Designing a nanobody against shikimate kinase

This site poses a problem of mixed chemistry. Our target is shikimate kinase from Schaalia, an enzyme that bacteria use to make aromatic amino acids. The surface in question is largely greasy, but acidic and basic residues are scattered through it. A binder must cover the grease without burying a charge badly. Structures and outcomes here all come from a prediction model; nothing was measured at the bench.

Target sequence: MLTEDSSAVLPQPARSVILIGASATGKTSVGRDLAAQLLVDFLDLDDLVEEALGASMDALVIDDHPELVPTQERLACELLRQERLSADGGAVIALSPSVSIMPTVLGAVREARENGHLVVELYASMSEIARRTGLNAPRAVALGAPRAILARLMEQMRQIHGDVAQVSVDTVGRSTDIISQEVRNSL
Starting nanobody sequence: QVQLVESGGGLVQAGASLRLSCAASGSLSNNIFSTMGWYRQAPGKQRELVAAIFLGGNITNYADSVKGRFTISRDRAKNMVYLQMNSLKPEDTAVYYCNFFLFYDTITLESWGQGTQVTVSS

Predicted complex (target, then binder):
Amino acid sequence: MLTEDSSAVLPQPARSVILIGASATGKTSVGRDLAAQLLVDFLDLDDLVEEALGASMDALVIDDHPELVPTQERLACELLRQERLSADGGAVIALSPSVSIMPTVLGAVREARENGHLVVELYASMSEIARRTGLNAPRAVALGAPRAILARLMEQMRQIHGDVAQVSVDTVGRSTDIISQEVRNSL
Amino acid sequence: QVQLVESGGGLVQAGASLRLSCAASGSLSNNIFSTMGWYRQAPGKQRELVAAIFLGGNITNYADSVKGRFTISRDRAKNMVYLQMNSLKPEDTAVYYCNFFLFYDTITLESWGQGTQVTVSS
């Protein structure tokens, strides 16, 4: 008879990576690259919402689709369930910026962190976000107002994300593969 | 599209108060990712921010020249944005425009009202 000592052969729980951060911080590109390196699935919340509602995110937002926010919240919480996060060696999950600050979703992110999953914030300077999103284009620069409002929004989001993230990665001036390696090194 | 109609402008004496209203309509007018605000343009000058409110967090931003005198507020049930203007000065004379701005990830949408004249006499 073999005596099994569970402390000698402990299964290591699968560890997922949850990417949060403001718009245009590279969550999709970094997340896809990281998932390829780890040989796990990449799950982008926006893609799942588009599939569930049968329209592009652009259309859903522009039309103010009444099921957009409830679907975002439901699918985010489903992605963050412990059984999902522990399946198949883990996954890399990218959350939409607006969804990652919802109280119910933040609660699910905190539970995932407590269960050993890695929560990573990707961030960039306001000037880099503005450049990437076209807010510095002449028609988008309404004498400074959009940039000032976005700076305050981003400060609020950074504080919320900083409270739950274990790792925060500055994406300015860095390639996708370098950022992905830094995230991987934190696993 | 969001459509915006301003009201409440007029001619007042320095030191008086005015309240501007902006009625918003359209499918995006209560979108939590949106910012609504007031801009003004005086003759011969560029349009400038006066005050703005981000609906998703009730975050406000004011131009330095109006801080402490002007207050932006939102009535979500009536789909209205207000600018309470106290202690008005002649330099506040301008056409005041309501603005809607939606920023979500890479999506940027913007709408303007037609403007309402505010004239402050000394």
């Amino acid at each position: 008879m073999l005596t099994e000592d569970s402390s000698a052969v402990l299964p290591q729980p699968a560890r997922s990576v949850i990417l949060i951060g403001a718009s245009a911080t590279g969550k999709t590109s970094v997340g896809r690259d990281l998932a390829a390196q780890l040989l796990v699935d990449f799950l982008d919340l926006d893609d799942l919402v588009e599939e569930a509602l049968g329209a592009s995110m652009d259309a859903l937002v522009i039309d103010d689709h009444p099921e957009l926010v409830p679907t975002q919240e439901r699918l985010a919480c489903e992605l963050l369930r412990q059984e999902r996060l522990s399946a198949d060696g883990g996954a890399v999950i990218a959350l939409s910026p607006s969804v990652s600050i919802m109280p119910t979703v933040l609660g699910a992110v905190r539970e995932a962190r407590e269960n050993g999953h890695l929560v990573v914030e990707l961030y960039a300077s306001m000037s880099e976000i503005a450049r990437r999103t076209g807010l510095n284009a002449p028609r988008a620069v309404a004498l400074g107002a959009p940039r000032a409002i976005l700076a305050r929004l981003m400060e609020q989001m950074r504080q919320i994300h900083g409270d739950v993230a274990q790792v925060s990665v500055d994406t300015v001036g860095r390639s996708t593969d370098i950022i992905s390696q830094e995230v991987r090194n934190s696993l | 599209q969001v459509q915006l109609v301003e009201s409440g402008g007029g001619l007042v004496q320095a030191g008086a108060s005015l309240r501007l209203s902006c009625a918003a309509s359209g499918s995006l007018s209560n979108n939590i990712f949106s910012t609504m605000g007031w801009y003004r343009q005086a003759p011969g000058k560029q349009r400038e921010l006066v005050a703005a409110i981000f609906l998703g967090g009730n975050i406000t931003n004011y131009a330095d020249s109006v801080k402490g005198r002007f207050t932006i507020s939102r009535d979500r049930a009536k789909n209205m944005v207000y600018l309470q203007m106290n202690s008005l000065k002649p330099e506040d004379t301008a056409v005041y425009y309501c603005n809607f701005f939606l920023f979500y990830d890479t999506i940027t949408l913007e709408s303007w009202g037609q403007g309402t004249q505010v004239t402050v006499s000394s």

Numbering runs sequentially along each chain, so it is not a standard antibody scheme. In the starting model, the nanobody's CDR3 supplies much of the contact. Its Phe103 sits among the target's Thr133, Leu135 and Leu150, while Tyr104 and Ile107 cover the target's Val61. CDR1 and CDR2 add Phe33, Thr35, Phe54 and Ile59 along the target's helices. Each variant below is compared with the parent, meaning the best design at that point.

1. The first variant carries Thr35→Ser in CDR1 and Phe103→Glu in CDR3. It is predicted to weaken binding, so the parent stays. In the parent, Thr35 rests on the target's Ile149 and Phe103 fills a greasy spot between Thr133, Leu135 and Leu150. The model finds no reliable bound arrangement for the variant. A likely reason is that Glu103 would place a negative charge among nonpolar side chains, though the pair was not separated.

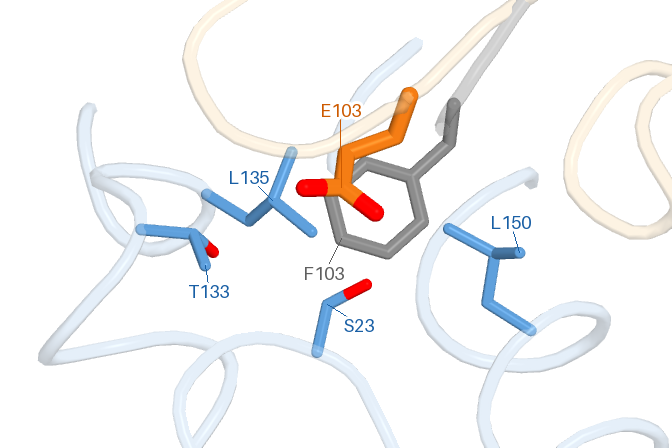
Phe103→Glu with target residues Ser23, Thr133, Leu135 and Leu150; the old side chain is gray, the new one orange and the target blue. In every panel, a dashed line is a polar contact in that particular model; the description keeps to bonds found in a majority of the models.

2. Next come two CDR3 mutations, Phe101→Trp and Thr108→Ile. Predicted affinity is essentially unchanged, and the parent is kept. Trp101 still sits on the target's Pro146, and Ile108 now leans on Leu135, which Thr108 only grazed. The binder shifts: Ser27 gains hydrogen bonds to the target's Asp64 and His65, while Tyr39 leaves Ala145 and Tyr104 leaves Met57. Perhaps these gains and losses cancel.

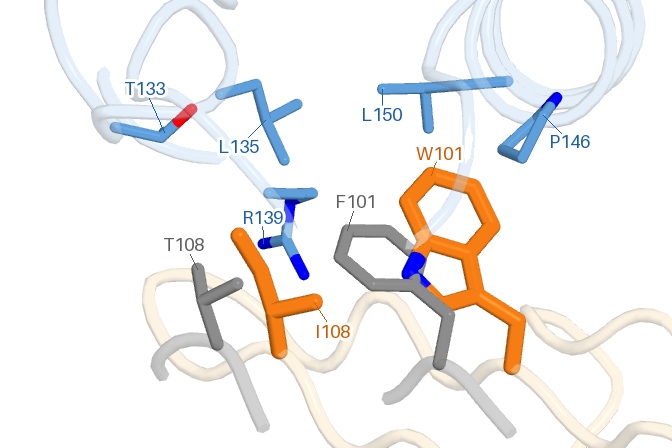
Phe101→Trp and Thr108→Ile with target residues Thr133, Leu135, Arg139, Pro146 and Leu150.

3. Two more CDR3 mutations follow, Phe101→Tyr and Leu109→Phe. The model sees no real difference in binding, and neither is carried forward. Tyr101 keeps the target's Pro146 and adds Leu135; Phe109, like Leu109, only skims Ile62. Elsewhere, Phe54 reaches Ile149, but Ile59 lets go of Gln156. Tyrosine retains the aromatic ring, which may be why position 101 accepts it here.

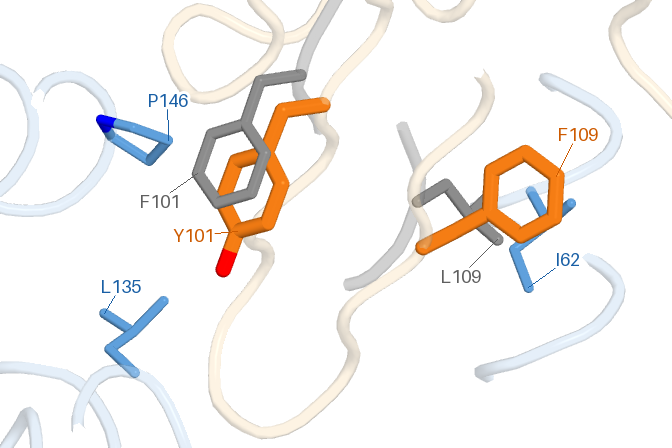
Phe101→Tyr and Leu109→Phe with target residues Ile62, Leu135 and Pro146.

4. This variant pairs Thr60→Ile in CDR2 with Ile107→Asn in CDR3. It is less likely to bind, by the model, and the parent stands. Thr60 had a hydrogen bond from its backbone to the target's Arg152, and Ile107 lay against Asp58, Val61 and Ile62. No dependable pose emerges for the variant. Asn107 plausibly hurts by putting a polar amide where a greasy side chain met Val61 and Ile62, but Ile60 may share the blame.

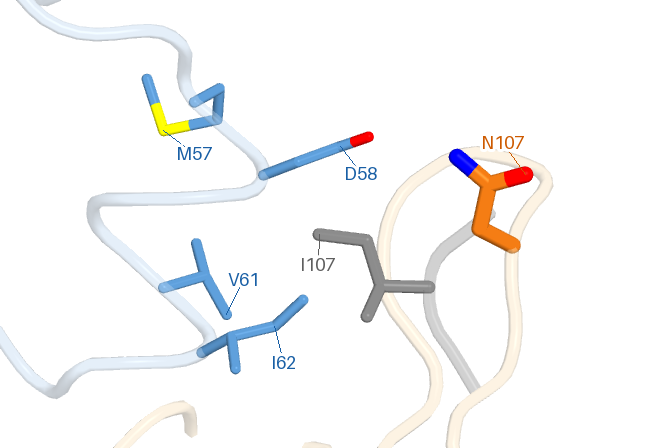
Ile107→Asn with target residues Met57, Asp58, Val61 and Ile62.

5. Now Ser27→Gly in CDR1 joins Leu109→Ile in CDR3. Predicted affinity holds level, so the parent is retained. Residue 27 makes only a light contact with the target's Asp64 before and after. Ile109 settles more firmly on Ile62 than Leu109 did. One greasy side chain has replaced another of the same size, so a small effect is unsurprising.

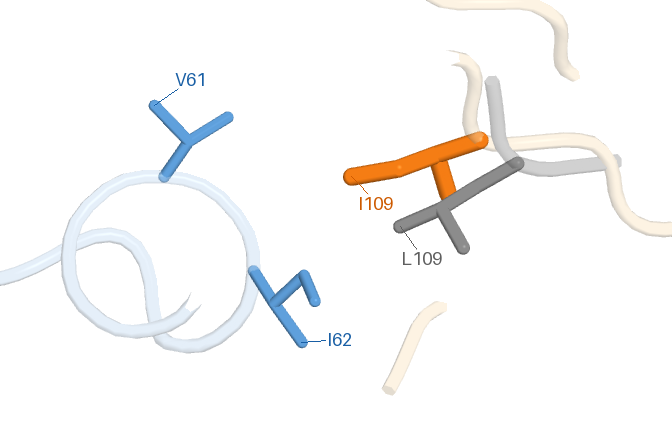
Leu109→Ile with target residues Val61 and Ile62.

6. Asn31→Phe in CDR1 is combined with Phe103→Leu in CDR3. By the model, binding is neither better nor worse, and the parent remains. Asn31 lightly touched the target's Val61 and Asp64; Phe31 has no lasting contact. Leu103 keeps Leu150 but gives up Thr133 and Leu135. As the binder shifts, Phe33 picks up Leu153 and Met157, which may repay the loss.

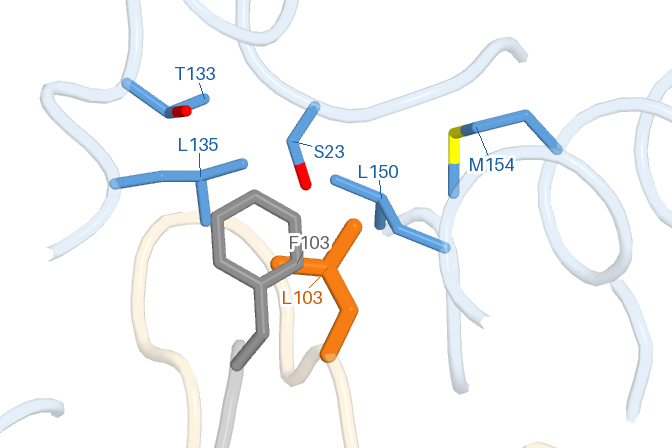
Phe103→Leu with target residues Ser23, Thr133, Leu135, Leu150 and Met154.

7. Here Phe101→Tyr returns, this time with Tyr104→Val, both in CDR3. The pair is predicted to diminish binding, and the parent is unchanged. Phe101 had rested on the target's Pro146, and Tyr104 on Met57 and Val61; the model now offers no trustworthy pose. Since Tyr101 was tolerated in another pair, suspicion falls on Val104, which lacks both the ring and the hydroxyl. That is a hint, not a proof.

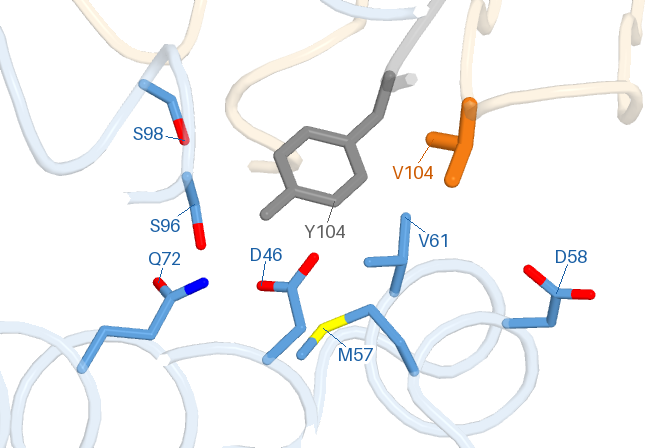
Tyr104→Val with target residues Asp46, Met57, Asp58, Val61, Gln72, Ser96 and Ser98.

8. Ile59→Gln in CDR2 and Phe103→Met in CDR3 come together. Predicted affinity barely moves, and the parent is kept. Gln59 loses its hold on the target's Gln156 and merely brushes Arg152. Met103 holds Leu135 but not Thr133 or Leu150, while Phe33 gains Met157 in a shifted pose. Methionine is still nonpolar, which fits its being accepted at position 103.

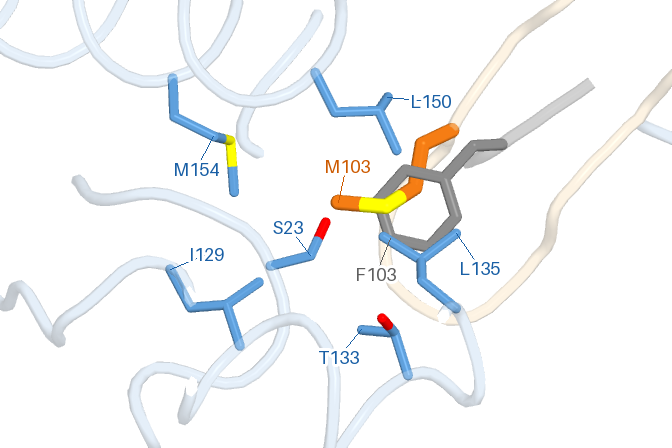
Phe103→Met with target residues Ser23, Ile129, Thr133, Leu135, Leu150 and Met154.

9. The next variant has Phe54→Ser in CDR2 and Asp105→Glu in CDR3. Predicted affinity is much higher, and both mutations carry forward into a new parent. Ser54 touches the target's Ile149 and Leu153 only lightly, where Phe54 had leaned on Leu153. Glu105 rests on Ser23 and Pro97, and its backbone hydrogen-bonds to Ser23, although its charge lies near the like-charged Asp46. The longer acid may simply reach more of the target, but the two mutations were never tested apart.

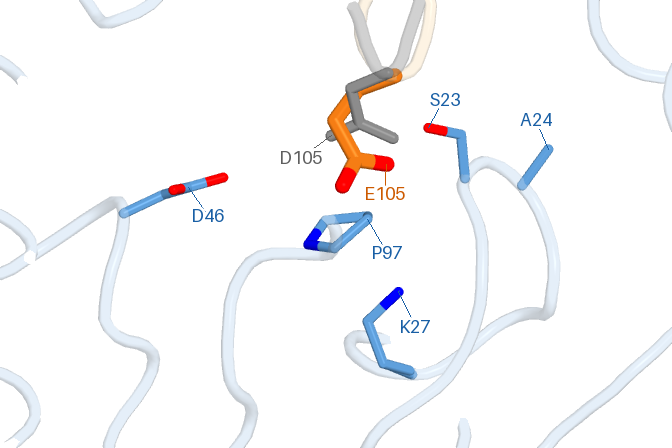
Asp105→Glu with target residues Ser23, Ala24, Lys27, Asp46 and Pro97.

10. On that parent, Glu105→Asp is paired with Thr108→Asp, both in CDR3. The prediction is a tie, so Glu105 and Thr108 stay. Asp105 gives up the backbone hydrogen bond to the target's Ser23 and keeps only light contacts. Asp108, however, forms a salt bridge with Arg139. Opposite charges attract, and that new bridge may offset what position 105 loses.

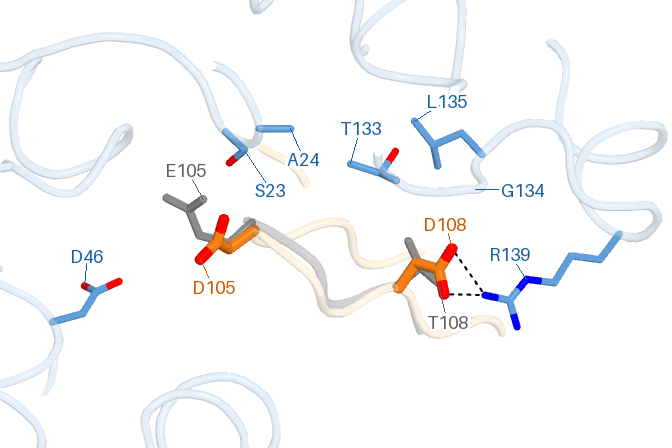
Glu105→Asp and Thr108→Asp with target residues Ser23, Ala24, Asp46, Thr133, Gly134, Leu135 and Arg139.

11. Ser29→Tyr in CDR1 arrives with Tyr104→Ser in CDR3. The model calls binding about equal, and the parent holds. Tyr29 touches the target's Asp64 as lightly as Ser29 did. Ser104 loses Met57, Val61 and a hydrogen bond to Gln72, and grazes Ser23 instead. Thr106 gains a hydrogen bond to Asp58, which might compensate, but the contacts alone would have suggested a loss.

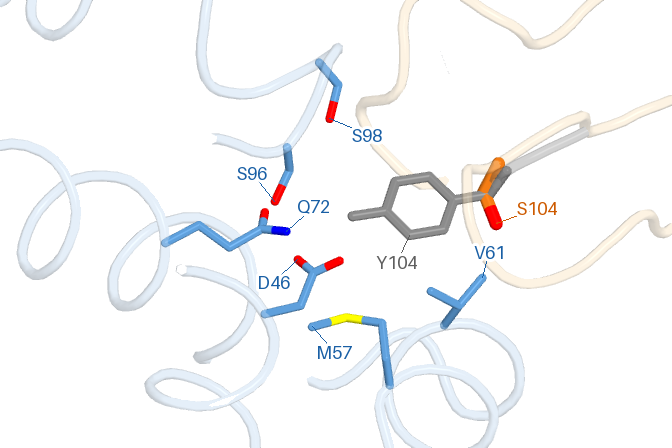
Tyr104→Ser with target residues Asp46, Met57, Val61, Gln72, Ser96 and Ser98.

12. Ser54→Ile in CDR2 is joined by Tyr104→Asp in CDR3. This variant is predicted to weaken binding severely, and the parent survives. Tyr104 had covered the target's Met57 and Val61 and hydrogen-bonded to Gln72; no convincing pose remains to show what replaces this. A charged Asp104 is a poor substitute for a ring against nonpolar Met57 and Val61, though Ile54 could also contribute.

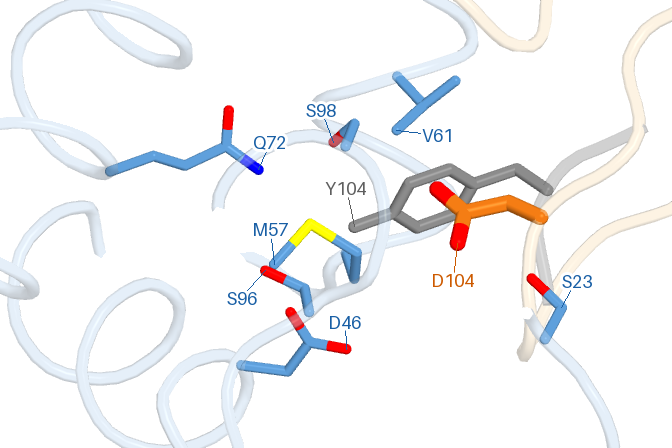
Tyr104→Asp with target residues Ser23, Asp46, Met57, Val61, Gln72, Ser96 and Ser98.

13. Asn31→Leu in CDR1 is tested with Phe103→Leu in CDR3. The pair is predicted to strengthen binding, and both become part of the parent. Leu31 lightly meets the target's Ser98, where Asn31 had no stable partner. Leu103 keeps Ser23 and Thr133 but drops Leu135, Leu150 and Met154. Meanwhile Ile32 reaches Met157, Phe33 reaches Ala22, and Glu105 forms a salt bridge with Lys27. That attraction of opposite charges may help, but no single mutation can claim the gain.

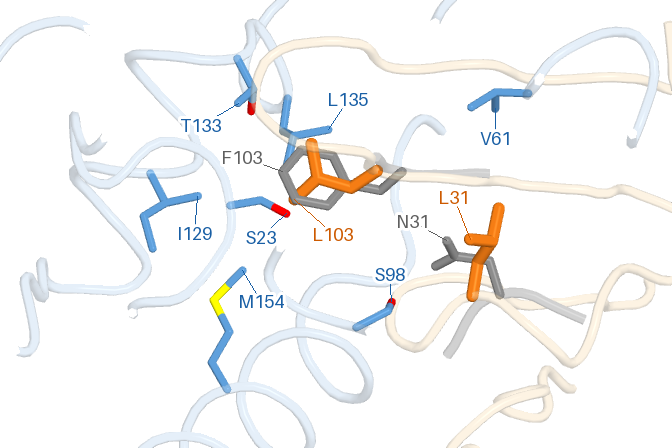
Asn31→Leu and Phe103→Leu with target residues Ser23, Val61, Ser98, Ile129, Thr133, Leu135 and Met154.

14. A single mutation follows in CDR1, Ile32→Val. Predicted affinity stays where it was, and Ile32 is kept. Val32 still rests on the target's Ser98 and Ile101 but no longer reaches Met157, and Phe33 lets go of Ala22. Valine is slightly smaller yet equally greasy, which may explain the small effect.

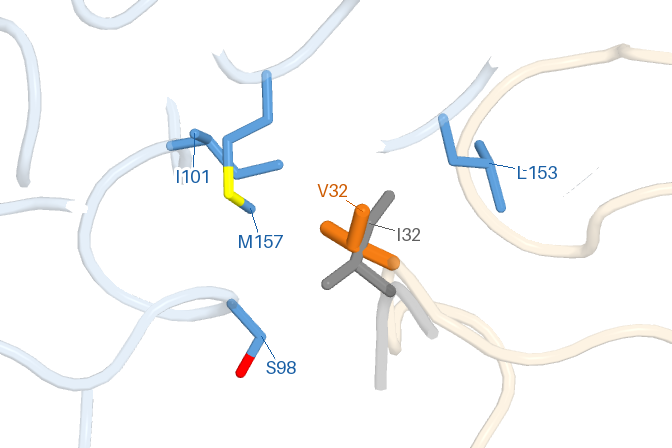
Ile32→Val with target residues Ser98, Ile101, Leu153 and Met157.

15. Asn30→Gly in CDR1 is combined with Leu109→Ala in CDR3. The variant is more likely to bind, by the model, and both mutations enter the parent. Gly30 only skims the target's Val69, which Asn30 had leaned on, while the smaller Ala109 still contacts Ile62. Leu102 now covers Val61 and Ile62, and the backbone of Gln1 hydrogen-bonds to Asp63. Against that, Ile32 loses Met157 and Phe33 loses Leu150. Smaller side chains may let their neighbors settle closer, but the pair's shares are unknown.

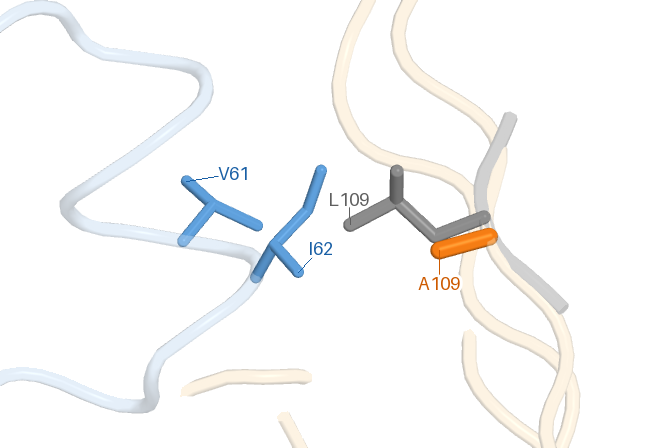
Leu109→Ala with target residues Val61 and Ile62.

16. Thr35→Ile in CDR1 stands alone. It is predicted to boost binding, and Ile35 joins the parent. Thr35 met only the target's Ile149; Ile35 also covers Pro146 and Leu150. Ser29 gains hydrogen bonds to Asp64 and Leu31 gains Val61, while Leu102 and Ala109 leave Ile62. Here the credit does belong to one mutation, and its larger, greasier side chain suits these nonpolar neighbors.

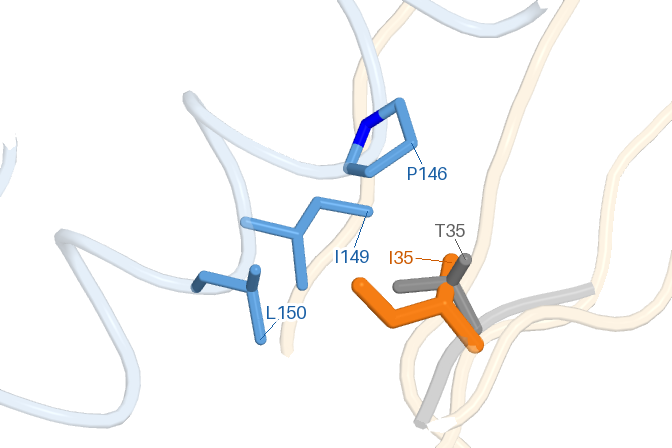
Thr35→Ile with target residues Pro146, Ile149 and Leu150.

17. Gly57→Phe in CDR2 comes with Phe101→Trp in CDR3. Predicted affinity decreases, and neither mutation is kept. Yet Phe57 gains the target's Ile101, Leu153, Gln156 and Ile160, and Trp101 adds Val141 and Leu150 to Leu135 and Pro146. In exchange, Leu31 loses Val61 and Leu68, and Ile32 loses a backbone hydrogen bond to Ser98. The added bulk may disturb CDR1, but the contacts do not settle the matter.

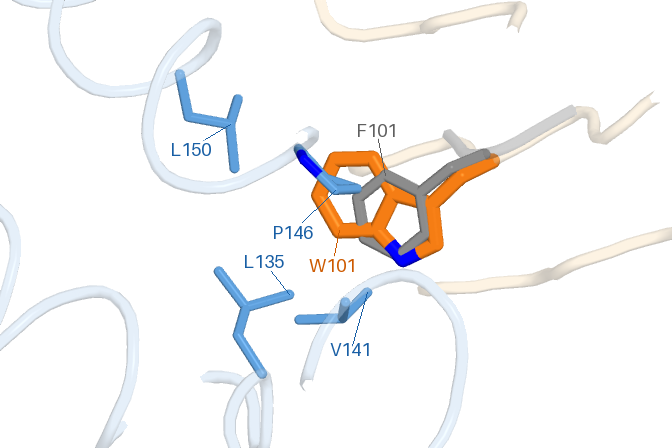
Phe101→Trp with target residues Leu135, Val141, Pro146 and Leu150.

18. Ile32→Val in CDR1 is tried again, on the newer parent. The model again finds no meaningful change, and Ile32 stays. Val32 keeps every contact listed for Ile32: the target's Ser98, Ile101 and Met157, plus the backbone hydrogen bond to Ser98. With size and polarity so similar, a neutral result is reasonable.

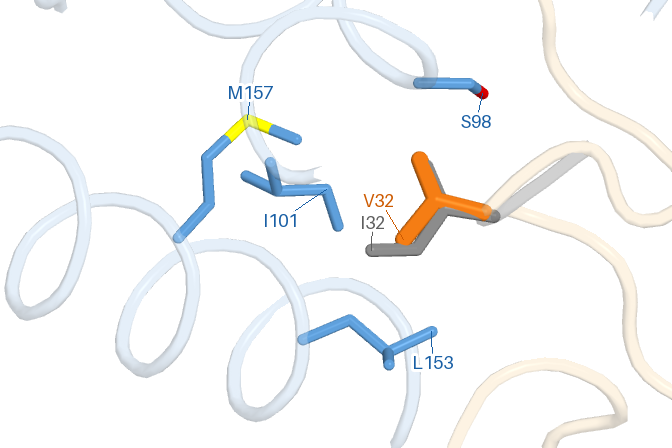
Ile32→Val with target residues Ser98, Ile101, Leu153 and Met157.

The best design overall is therefore the parent set by variant 16. It differs from the start by Asn30→Gly, Asn31→Leu, Thr35→Ile, Phe54→Ser, Phe103→Leu, Asp105→Glu and Leu109→Ala. Its predicted affinity is far higher than the starting design's, and the model is confident of its interface.

Best design sequence: QVQLVESGGGLVQAGASLRLSCAASGSLSGLIFSIMGWYRQAPGKQRELVAAISLGGNITNYADSVKGRFTISRDRAKNMVYLQMNSLKPEDTAVYYCNFFLLYETITAESWGQGTQVTVSS

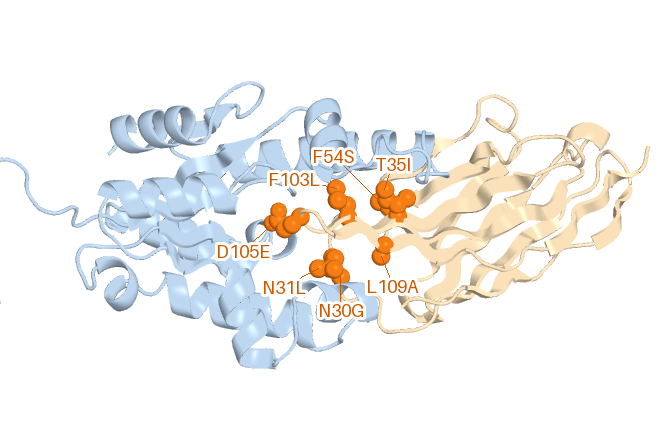
The whole complex, with the target pale blue, the binder pale orange and the side chains that differ from the start shown as orange spheres.

So what does this target want from a binder? The predictions favor a greasy CDR1 against the helices. The clearest lesson is position 35, where isoleucine alone raises predicted affinity by covering the target's Pro146, Ile149 and Leu150. Position 32 wants a branched, nonpolar side chain, and isoleucine and valine serve equally. Leucine at 31 and glycine at 30 each arrived in a favorable pair, so their separate worth is unproven.

In CDR3, position 103 accepts phenylalanine, leucine or methionine, while the one variant with glutamate there did poorly. Phenylalanine at 101 is a sound choice: tyrosine and tryptophan never improved the prediction. Isoleucine at 107 suits the target's Val61 and Ile62. Tyrosine at 104 looks valuable, since variants with valine or aspartate there lost ground, but serine was tolerated in one pair. Position 109 is forgiving of nonpolar side chains, including small alanine.

Charge pays where it finds a partner. In the best model, Glu105 bridges to the target's Lys27, despite the nearby Asp46. Its benefit came alongside Ser54, and a later return to aspartate, paired with Asp108, cost nothing, so glutamate is favored but not shown to be essential.

What the predictions advise against is a charge or a polar amide in the greasy parts of CDR3, and perhaps extra bulk at CDR2 position 57. They also warn against counting contacts: the variant with Phe57 and Trp101 gained several, yet its predicted affinity fell.